User: The target is holo-[acyl-carrier-protein] synthase from Alphaproteobacteria.

Target sequence: MIVGLGSDLIDIRRVEKTIARFGERFTERCFTEVERLKSDGRKARGASYAKRFAAKEACAKALGTGIARGVFWHEMGVVNLPGGKPTMELTGAAAVHLAALIPAGMEARIHLTITDDYPLAQAFVIIEAV

Starting nanobody: EVQLVESGGGLVQPGGSLTLSCAASGFTLSGNDVAWYRQAPGKKRELVAGILFNGFTIYMDSVKGRFTISRDNAKNSVYLQMNSLRAEDTAVYYCATDKEDEFDLGGDNQEFDLWGQGTLVTVSS

A model of the two together, with the target as the first chain:
């Protein structure tokens, strides 16, 4: 049963500008250590950050909460499964909101896909109760 | 015409407060990074505070806890509330942003492309 759906589209150049101007003050506030390690090791560093930014926005939309002034940014982390498939890992208040969507006796399953075609990055999130 | 106009500078005693404003005309500030910089005589221009495209606020260590940046989208303006002012805060204050989201692909992205003319803040007894 689908209980949430969200998408986001962002201009990679906007994220690149913010990273160039504010550096770690932005990336450490917005992204998890796992996300930063993954993105900082990529040739297309800005695109990697932009896809993860879009993933967090899409996830917040799927939860029905939105994102207000950076609340929940660290609590919605993109991680990779064995084999490289991306998914979302939710913690803290984001995990509480996720649990509130799921009927008793069921569990949450999060589906994430991310892509980029410069200058755009895109994410889709589906939250499923199974 | 696309421009930023700062106001609110002036002479203030140590420990005093000022509110700077930065009003945009000809374009929309929402969705853009907006930052305040300052330049004291004989010093390099330095970042003071920023309000980012995603709503995050950031501050330099020397002003954290004393200064607050905010955005009012209805007035198309950004504000810098400066409290507990010190002599070291004396400078010309500039606001900066990028023009529109239709920014050209080939530019150097390390500096903002739209700046105000600046407003002088003097902290002196």
């Amino acid at each position: 049963m689908i209980v949430g759906l969200g998408s986001d589209l962002i201009d990679i150049r906007r994220v690149e500008k913010t990273i160039a101007r504010f550096g770690e003050r932005f990336t450490e506030r917005c992204f998890t250590e796992v996300e930063r390690l993954k993105s900082d090791g990529r040739k297309a560093r800005g695109a990697s950050y932009a896809k993860r930014f879009a993933a967090k926005e899409a996830c917040a939309k799927a939860l029905g909460t939105g994102i207000a002034r950076g609340v929940f940014w660290h609590e919605m982390g993109v991680v990779n499964l064995p084999g490289g498939k991306p998914t979302m890992e939710l913690t803290g208040a984001a995990a509480v909101h996720l649990a509130a969507l799921i009927p008793a006796g069921m569990e949450a399953r999060i589906h994430l896909t991310i892509t980029d075609d410069y200058p755009l990055a895109q994410a889709f999130v589906i939250i499923e109760a199974v | 015409e696309v421009q930023l106009v700062e106001s609110g500078g002036g002479l203030v005693q140590p420990g005093g407060s000022l509110t700077l404003s930065c009003a945009a005309s000809g374009f929309t500030l929402s969705g853009n990074d907006v930052a305040w910089y300052r330049q004291a005589p004989g010093k390099k221009r330095e970042l003071v505070a920023g309000i980012l495209f995603n709503g995050f606020t950031i501050y330099m260590d020397s002003v954290k806890g004393r200064f607050t940046i905010s955005r009012d989208n209805a007035k198309n303006s950004v504000y810098l509330q400066m409290n507990s002012l010190r002599a070291e805060d004396t400078a010309v204050y500039y606001c900066a942003t990028d023009k529109e989201d239709e920014f050209d692909l080939g530019g150097d992205n390390q500096e903002f492309d739209l700046w105000g003319q600046g407003t002088l803040v003097t902290v002196s007894s």

Advisor: Every structure and binding outcome here is a prediction, not a measurement.

User: The first round is D98Q/L105E, numbering sequentially along each chain. In the binder's CDR3, Asp98 forms salt bridges with target Lys17 and Arg21, while Leu105 grazes target Arg13 and Tyr118. True or false: this variant is predicted to outperform the starting design.

Advisor: False, it is predicted to underperform. Gln98 hydrogen bonds to the same basic residues, and Glu105 finds no steady partner. Losing the charge at 98 is a likely cost, though the two mutations are not separated.

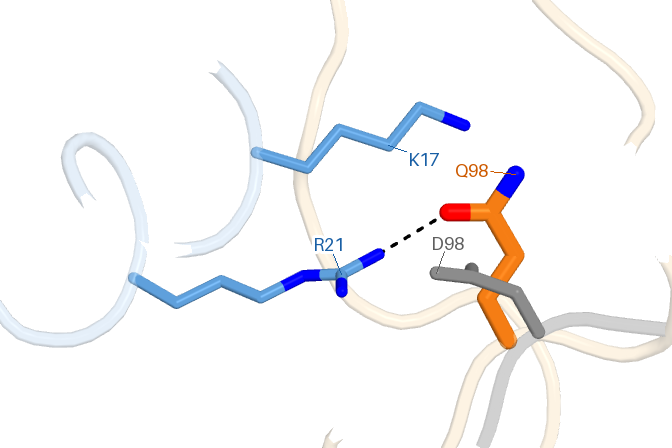
D98Q beside target Lys17 and Arg21, with the old side chain gray, the new one orange and target residues blue. The close-ups each come from a single predicted structure, whose polar contacts are dashed; the text counts only contacts that most of the models share.

User: Binder Phe103, in CDR3, rests against target Lys17. Does F103D give better predicted affinity?

Advisor: No, about equal, so the starting design remains the current lead. Asp103 makes no lasting contact despite the lysine's opposite charge, and the tie suggests that the ring contributes little.

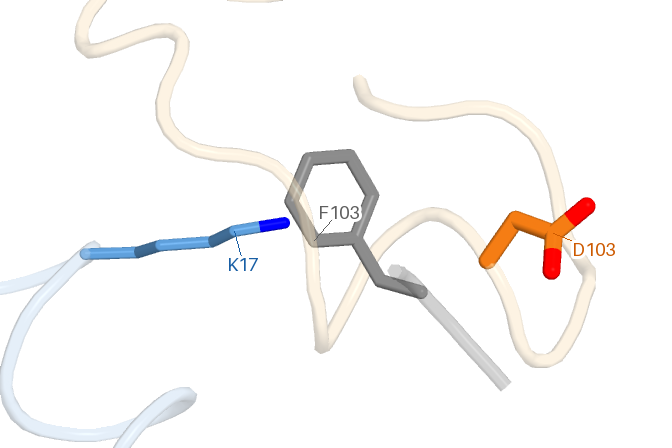
F103D beside target Lys17.

User: Binder Phe112, also in CDR3, lies against target Arg21 and Phe22. Is F112Q tolerated without loss of predicted affinity?

Advisor: No, predicted affinity falls sharply. The variant has no reliable pose from which to read contacts. Glutamine is probably a poor substitute for a broad ring covering an arginine and a phenylalanine.

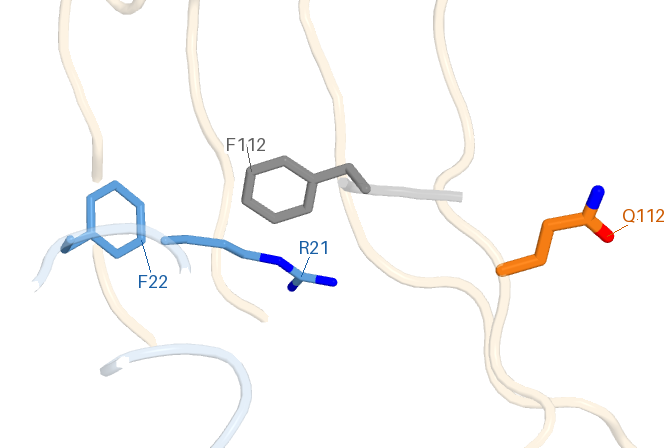
F112Q laid onto the earlier design's pose, with target Arg21 and Phe22.

User: Next is N109W/F112W. Besides the contacts of binder Phe112, this involves CDR3 Asn109, which touches target Lys17 and makes a backbone hydrogen bond to Arg21. True or false: it should outperform the current lead in predicted binding.

Advisor: False, the two are predicted to tie, and neither mutation is kept. Trp109 retains the hydrogen bond and spreads over target Arg13, Glu16 and Lys17, while Trp112 still covers Arg21 and Phe22. Another aromatic seems acceptable at 112, but the added contacts bring no net gain.

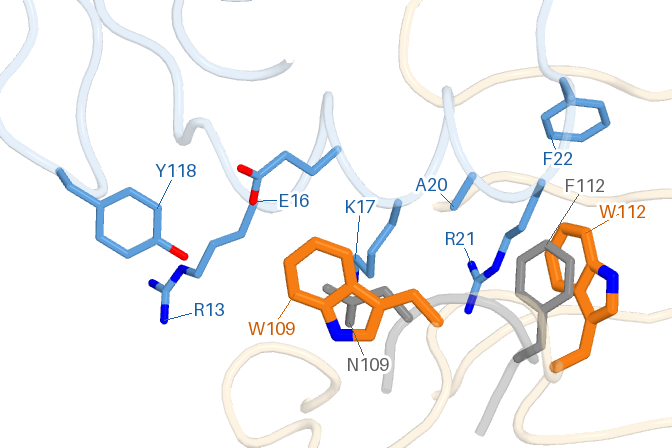
N109W/F112W with target residues including Arg13, Glu16, Lys17, Arg21 and Phe22.

User: Does D98W, replacing the binder aspartate paired with target Lys17 and Arg21, give better modelled affinity?

Advisor: No, modelled affinity is far poorer, and no dependable pose emerges. Tryptophan cannot form those salt bridges, and its bulk may also crowd the site.

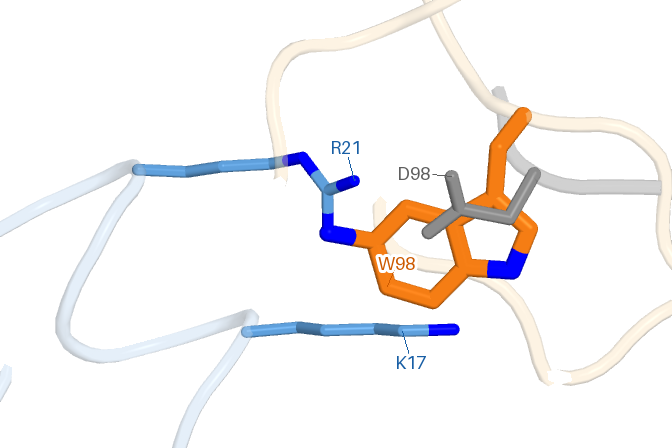
D98W beside target Lys17 and Arg21.

User: In CDR2, binder Asn54 sits against target Phe53 and Trp73. Is N54F tolerated without loss of predicted affinity?

Advisor: Yes, and predicted affinity even improves, making this the current lead. Phe54 keeps both contacts and also reaches target Phe26 and Cys30. A large nonpolar ring plausibly fills this aromatic pocket better than a small amide, enough to outweigh the loss of binder Thr57's backbone hydrogen bond to target Arg29.

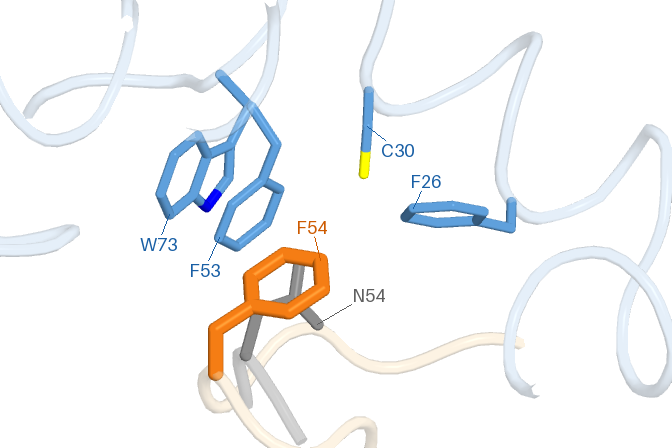
N54F among target Phe26, Cys30, Phe53 and Trp73.

User: F54D/N109W changes the binder's ring in that pocket and its Asn109, which has a backbone hydrogen bond to target Arg21. True or false: the variant is expected to outperform the current lead.

Advisor: False, it is expected to bind far more weakly, with no trustworthy pose. Burying a charge among aromatics is the likelier cause, since N109W appears in an earlier tie, but neither mutation is isolated.

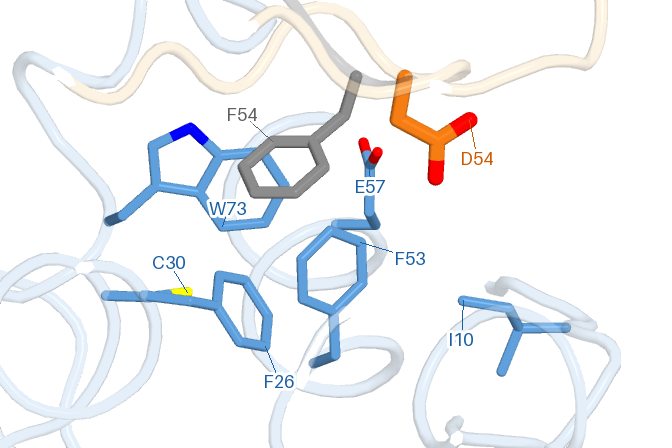
F54D with target Ile10, Phe26, Cys30, Phe53, Glu57 and Trp73.

User: Does F54A/N109E, replacing the same pocket ring and hydrogen-bonded asparagine, give better computed affinity?

Advisor: No, computed affinity is poorer. Ala54 touches target Phe53 and Trp73 but misses Phe26 and Cys30, and Glu109 has no stable contact. An underfilled pocket and the lost hydrogen bond could both contribute.

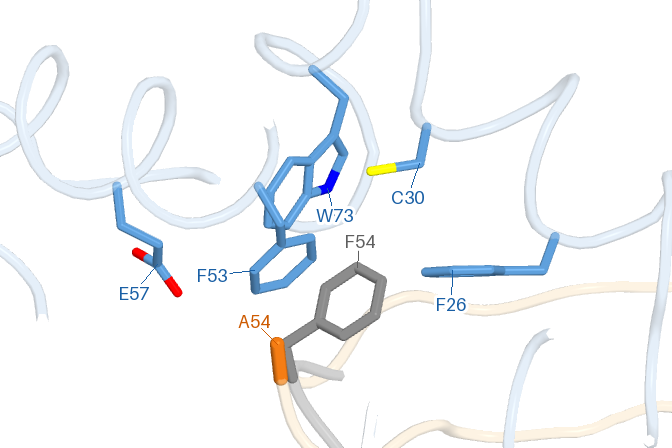
F54A with target Phe26, Cys30, Phe53, Glu57 and Trp73.

User: The binder's own Phe53, in CDR2, nestles against target Ile10, Arg14 and Phe53, and its Asp98 now pairs with target Arg21 alone. Is F53L/D98P tolerated without loss of predicted affinity?

Advisor: No, the predicted loss is large, and the binder cannot be placed with confidence. Leucine offers less surface, while proline removes a charge and may distort CDR3. Either could be responsible.

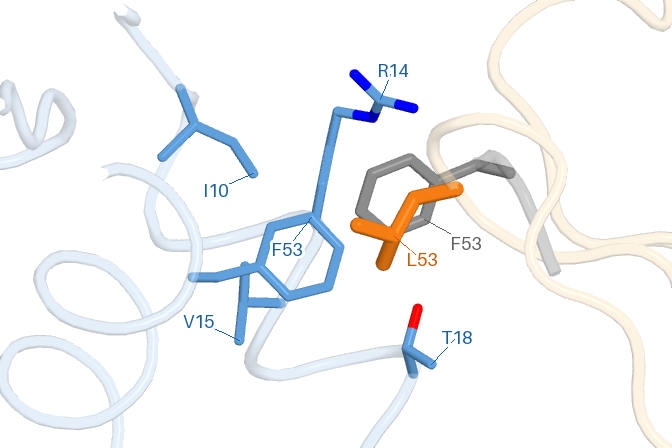
Binder F53L with target Ile10, Arg14, Val15, Thr18 and Phe53.

User: Binder Thr57 in CDR2 just brushes target Arg29, and Glu111 in CDR3 makes a backbone hydrogen bond to target Arg21. True or false: T57E/E111D is predicted to beat the current lead.

Advisor: False, it is predicted to bind less well. Glu57 still only brushes Arg29, and Asp111 loses the hydrogen bond, perhaps because the loop shifts. Placing an acid near an arginine does not guarantee a salt bridge.

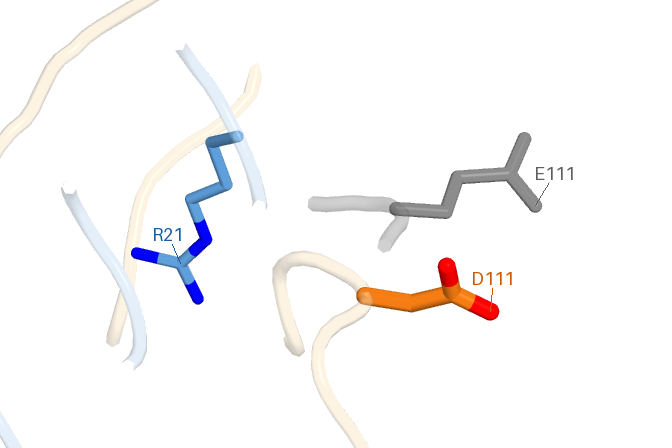
E111D beside target Arg21.

User: Binder Phe54 contacts target Phe26, Cys30, Phe53 and Trp73. Does F54P give better modelled affinity?

Advisor: No, modelled affinity drops. Pro54 keeps those contacts except Cys30, and binder Ile58 loses target Phe26. The compact ring probably fills the pocket less completely and may constrain the loop.

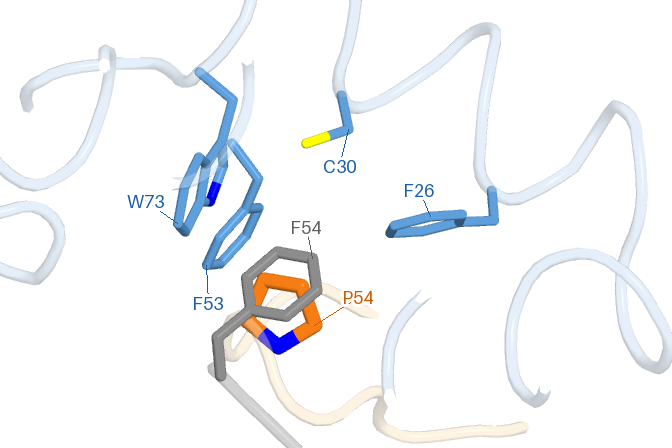
F54P among target Phe26, Cys30, Phe53 and Trp73.

User: Is F54V, in that same pocket, tolerated without loss of expected affinity?

Advisor: No, affinity is expected to fall. Val54 reaches only target Phe53 and Trp73. Being hydrophobic is apparently not enough without the length to reach Phe26 and Cys30.

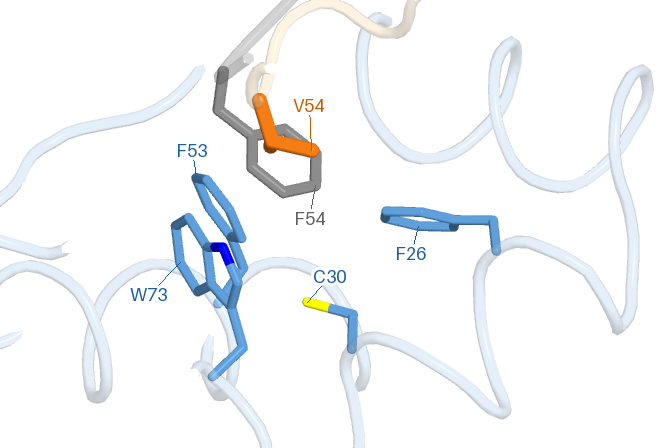
F54V among target Phe26, Cys30, Phe53 and Trp73.

User: Binder Phe56 in CDR2 leans on target Arg29, Cys30 and Trp73, while Asp104 in CDR3 has no steady partner. True or false: F56R/D104E is predicted to outperform the current lead.

Advisor: False, it is predicted to underperform. Arg56 keeps the same neighbours but brings a positive charge close to target Arg29, and Glu104 stays unengaged. Repulsion is the likely explanation, although D104E cannot be excluded.

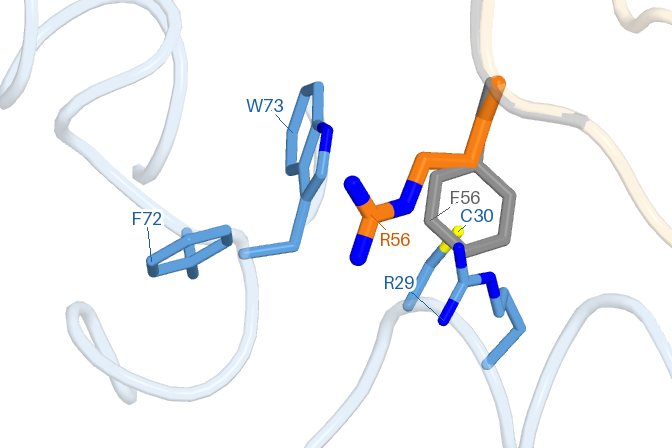
F56R with target Arg29, Cys30, Phe72 and Trp73.

User: Binder Gly107, in CDR3, makes no lasting target contact. Does G107S give better computed affinity?

Advisor: No, computed affinity is about equal, so the glycine stays. Ser107 is also unengaged. Elsewhere, backbone hydrogen bonds form to target Lys17 and Arg25 as others to Arg21 disappear, changes that may cancel out.

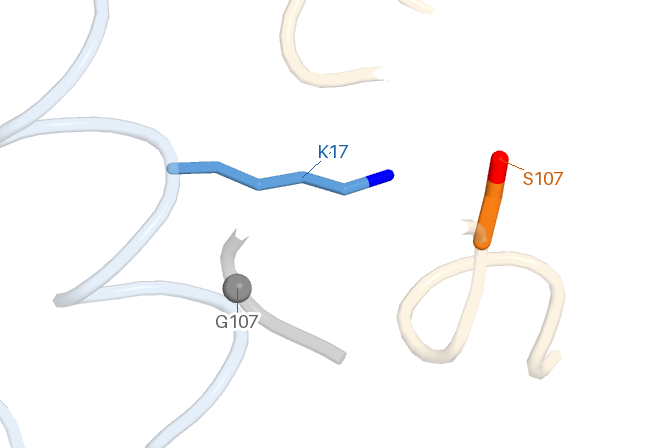
G107S near target Lys17, with the old binder laid onto the new pose.

User: Is D98L, replacing the binder's salt-bridge partner for target Arg21, tolerated without loss of predicted affinity?

Advisor: No, predicted affinity is much lower. Leu98 rests against Arg21, but binder Asn109 and Glu111 lose their backbone hydrogen bonds to it, and a new salt bridge from binder Asp33 does not compensate. Together with the other variants at 98, this suggests a need for negative charge there.

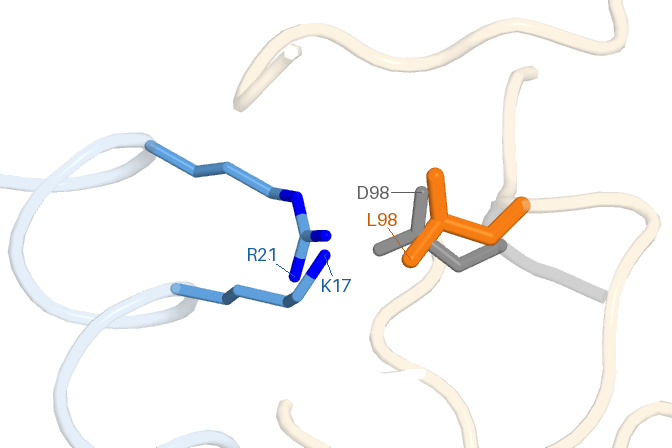
D98L beside target Lys17 and Arg21.

User: Binder Phe56 touches target Arg29, Cys30 and Trp73, and Gln110 in CDR3 only skims target Ala20 and Arg21. True or false: F56L/Q110F is predicted to outperform the current lead.

Advisor: True, it is predicted to bind better, and both mutations join N54F in the current lead. Leu56 keeps only Arg29, while Phe110 lies across target Glu16, Lys17 and Ala20 and makes a backbone hydrogen bond to Arg21. Binder Asp33 gains a salt bridge to target Arg21, and Thr57 regains its backbone bond to Arg29. The ring's new coverage of the helix may explain the gain, but neither mutation is tested alone.

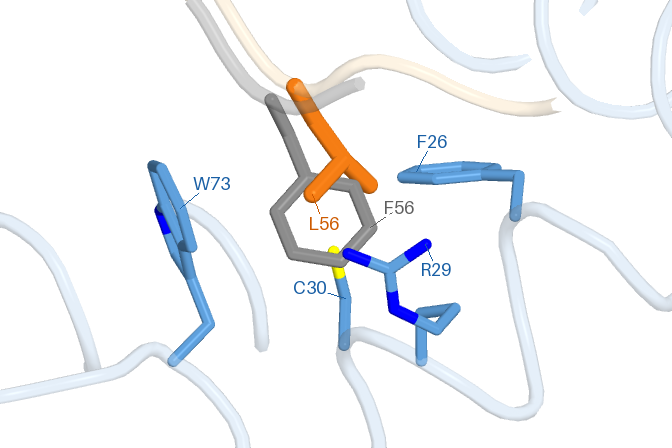
F56L with target Phe26, Arg29, Cys30 and Trp73.

User: Binder Phe112 now rests on target Arg21. Does F112R give better modelled affinity?

Advisor: No, modelled affinity is far poorer. Arg112 holds no steady contact, and target Arg21 loses its bonds to binder Asp33 and Phe110, pairing instead with Tyr37 and Asp113. As with glutamine, the missing aromatic surface probably matters, and like charges may add to the cost.

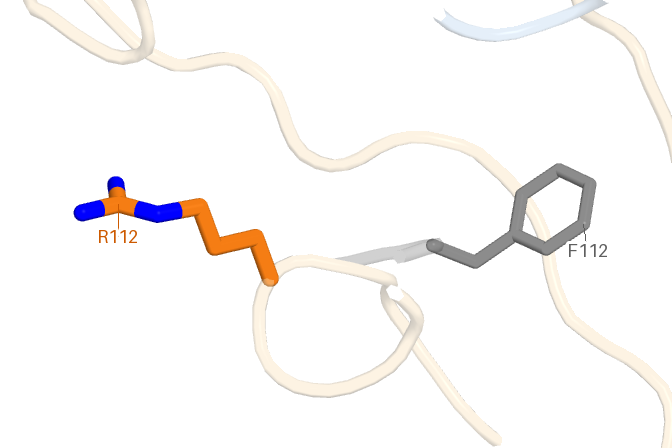
F112R with the old binder laid onto the new pose and no target residue close enough to draw.

User: Which design is best overall, and what does this target want from a binder?

Advisor: The best is N54F/F56L/Q110F, predicted to bind far better than the start, with moderate confidence in its modelled interface.

Final sequence: EVQLVESGGGLVQPGGSLTLSCAASGFTLSGNDVAWYRQAPGKKRELVAGILFFGLTIYMDSVKGRFTISRDNAKNSVYLQMNSLRAEDTAVYYCATDKEDEFDLGGDNFEFDLWGQGTLVTVSS

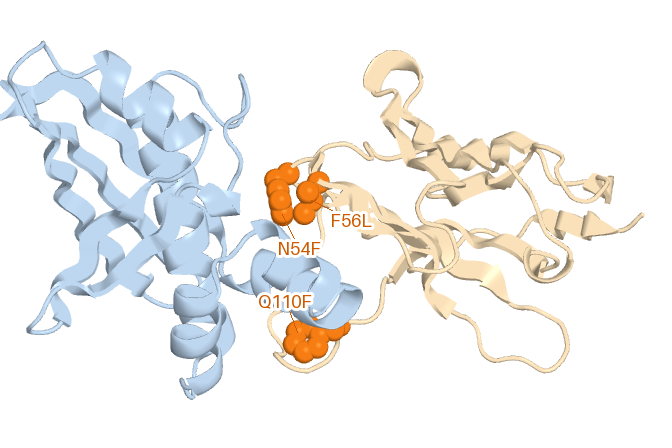
The final complex, with the target pale blue, the binder pale orange and the side chains of N54F/F56L/Q110F as orange spheres.

The predictions favor a hydrophobic CDR2. Position 54 does best with a large aromatic spanning target Phe26, Cys30, Phe53 and Trp73. Beside it, binder Phe53 covers target Ile10, Arg14 and Phe53, though its contribution is not isolated. Binder Leu47, Leu52 and Ile58 gather around target Phe22 and remain untested.

Around target Arg21, the predictions favor aspartate at binder position 98 for a salt bridge and an aromatic at 112. Phenylalanine at 110, lying along the same target helix, is favored in combination with leucine at 56. The mutations tried at 103 and 107 make little difference.

They argue against small or polar side chains at 54, removing the acid at 98, putting glutamine or arginine at 112, and probably a positive charge at 56 next to target Arg29.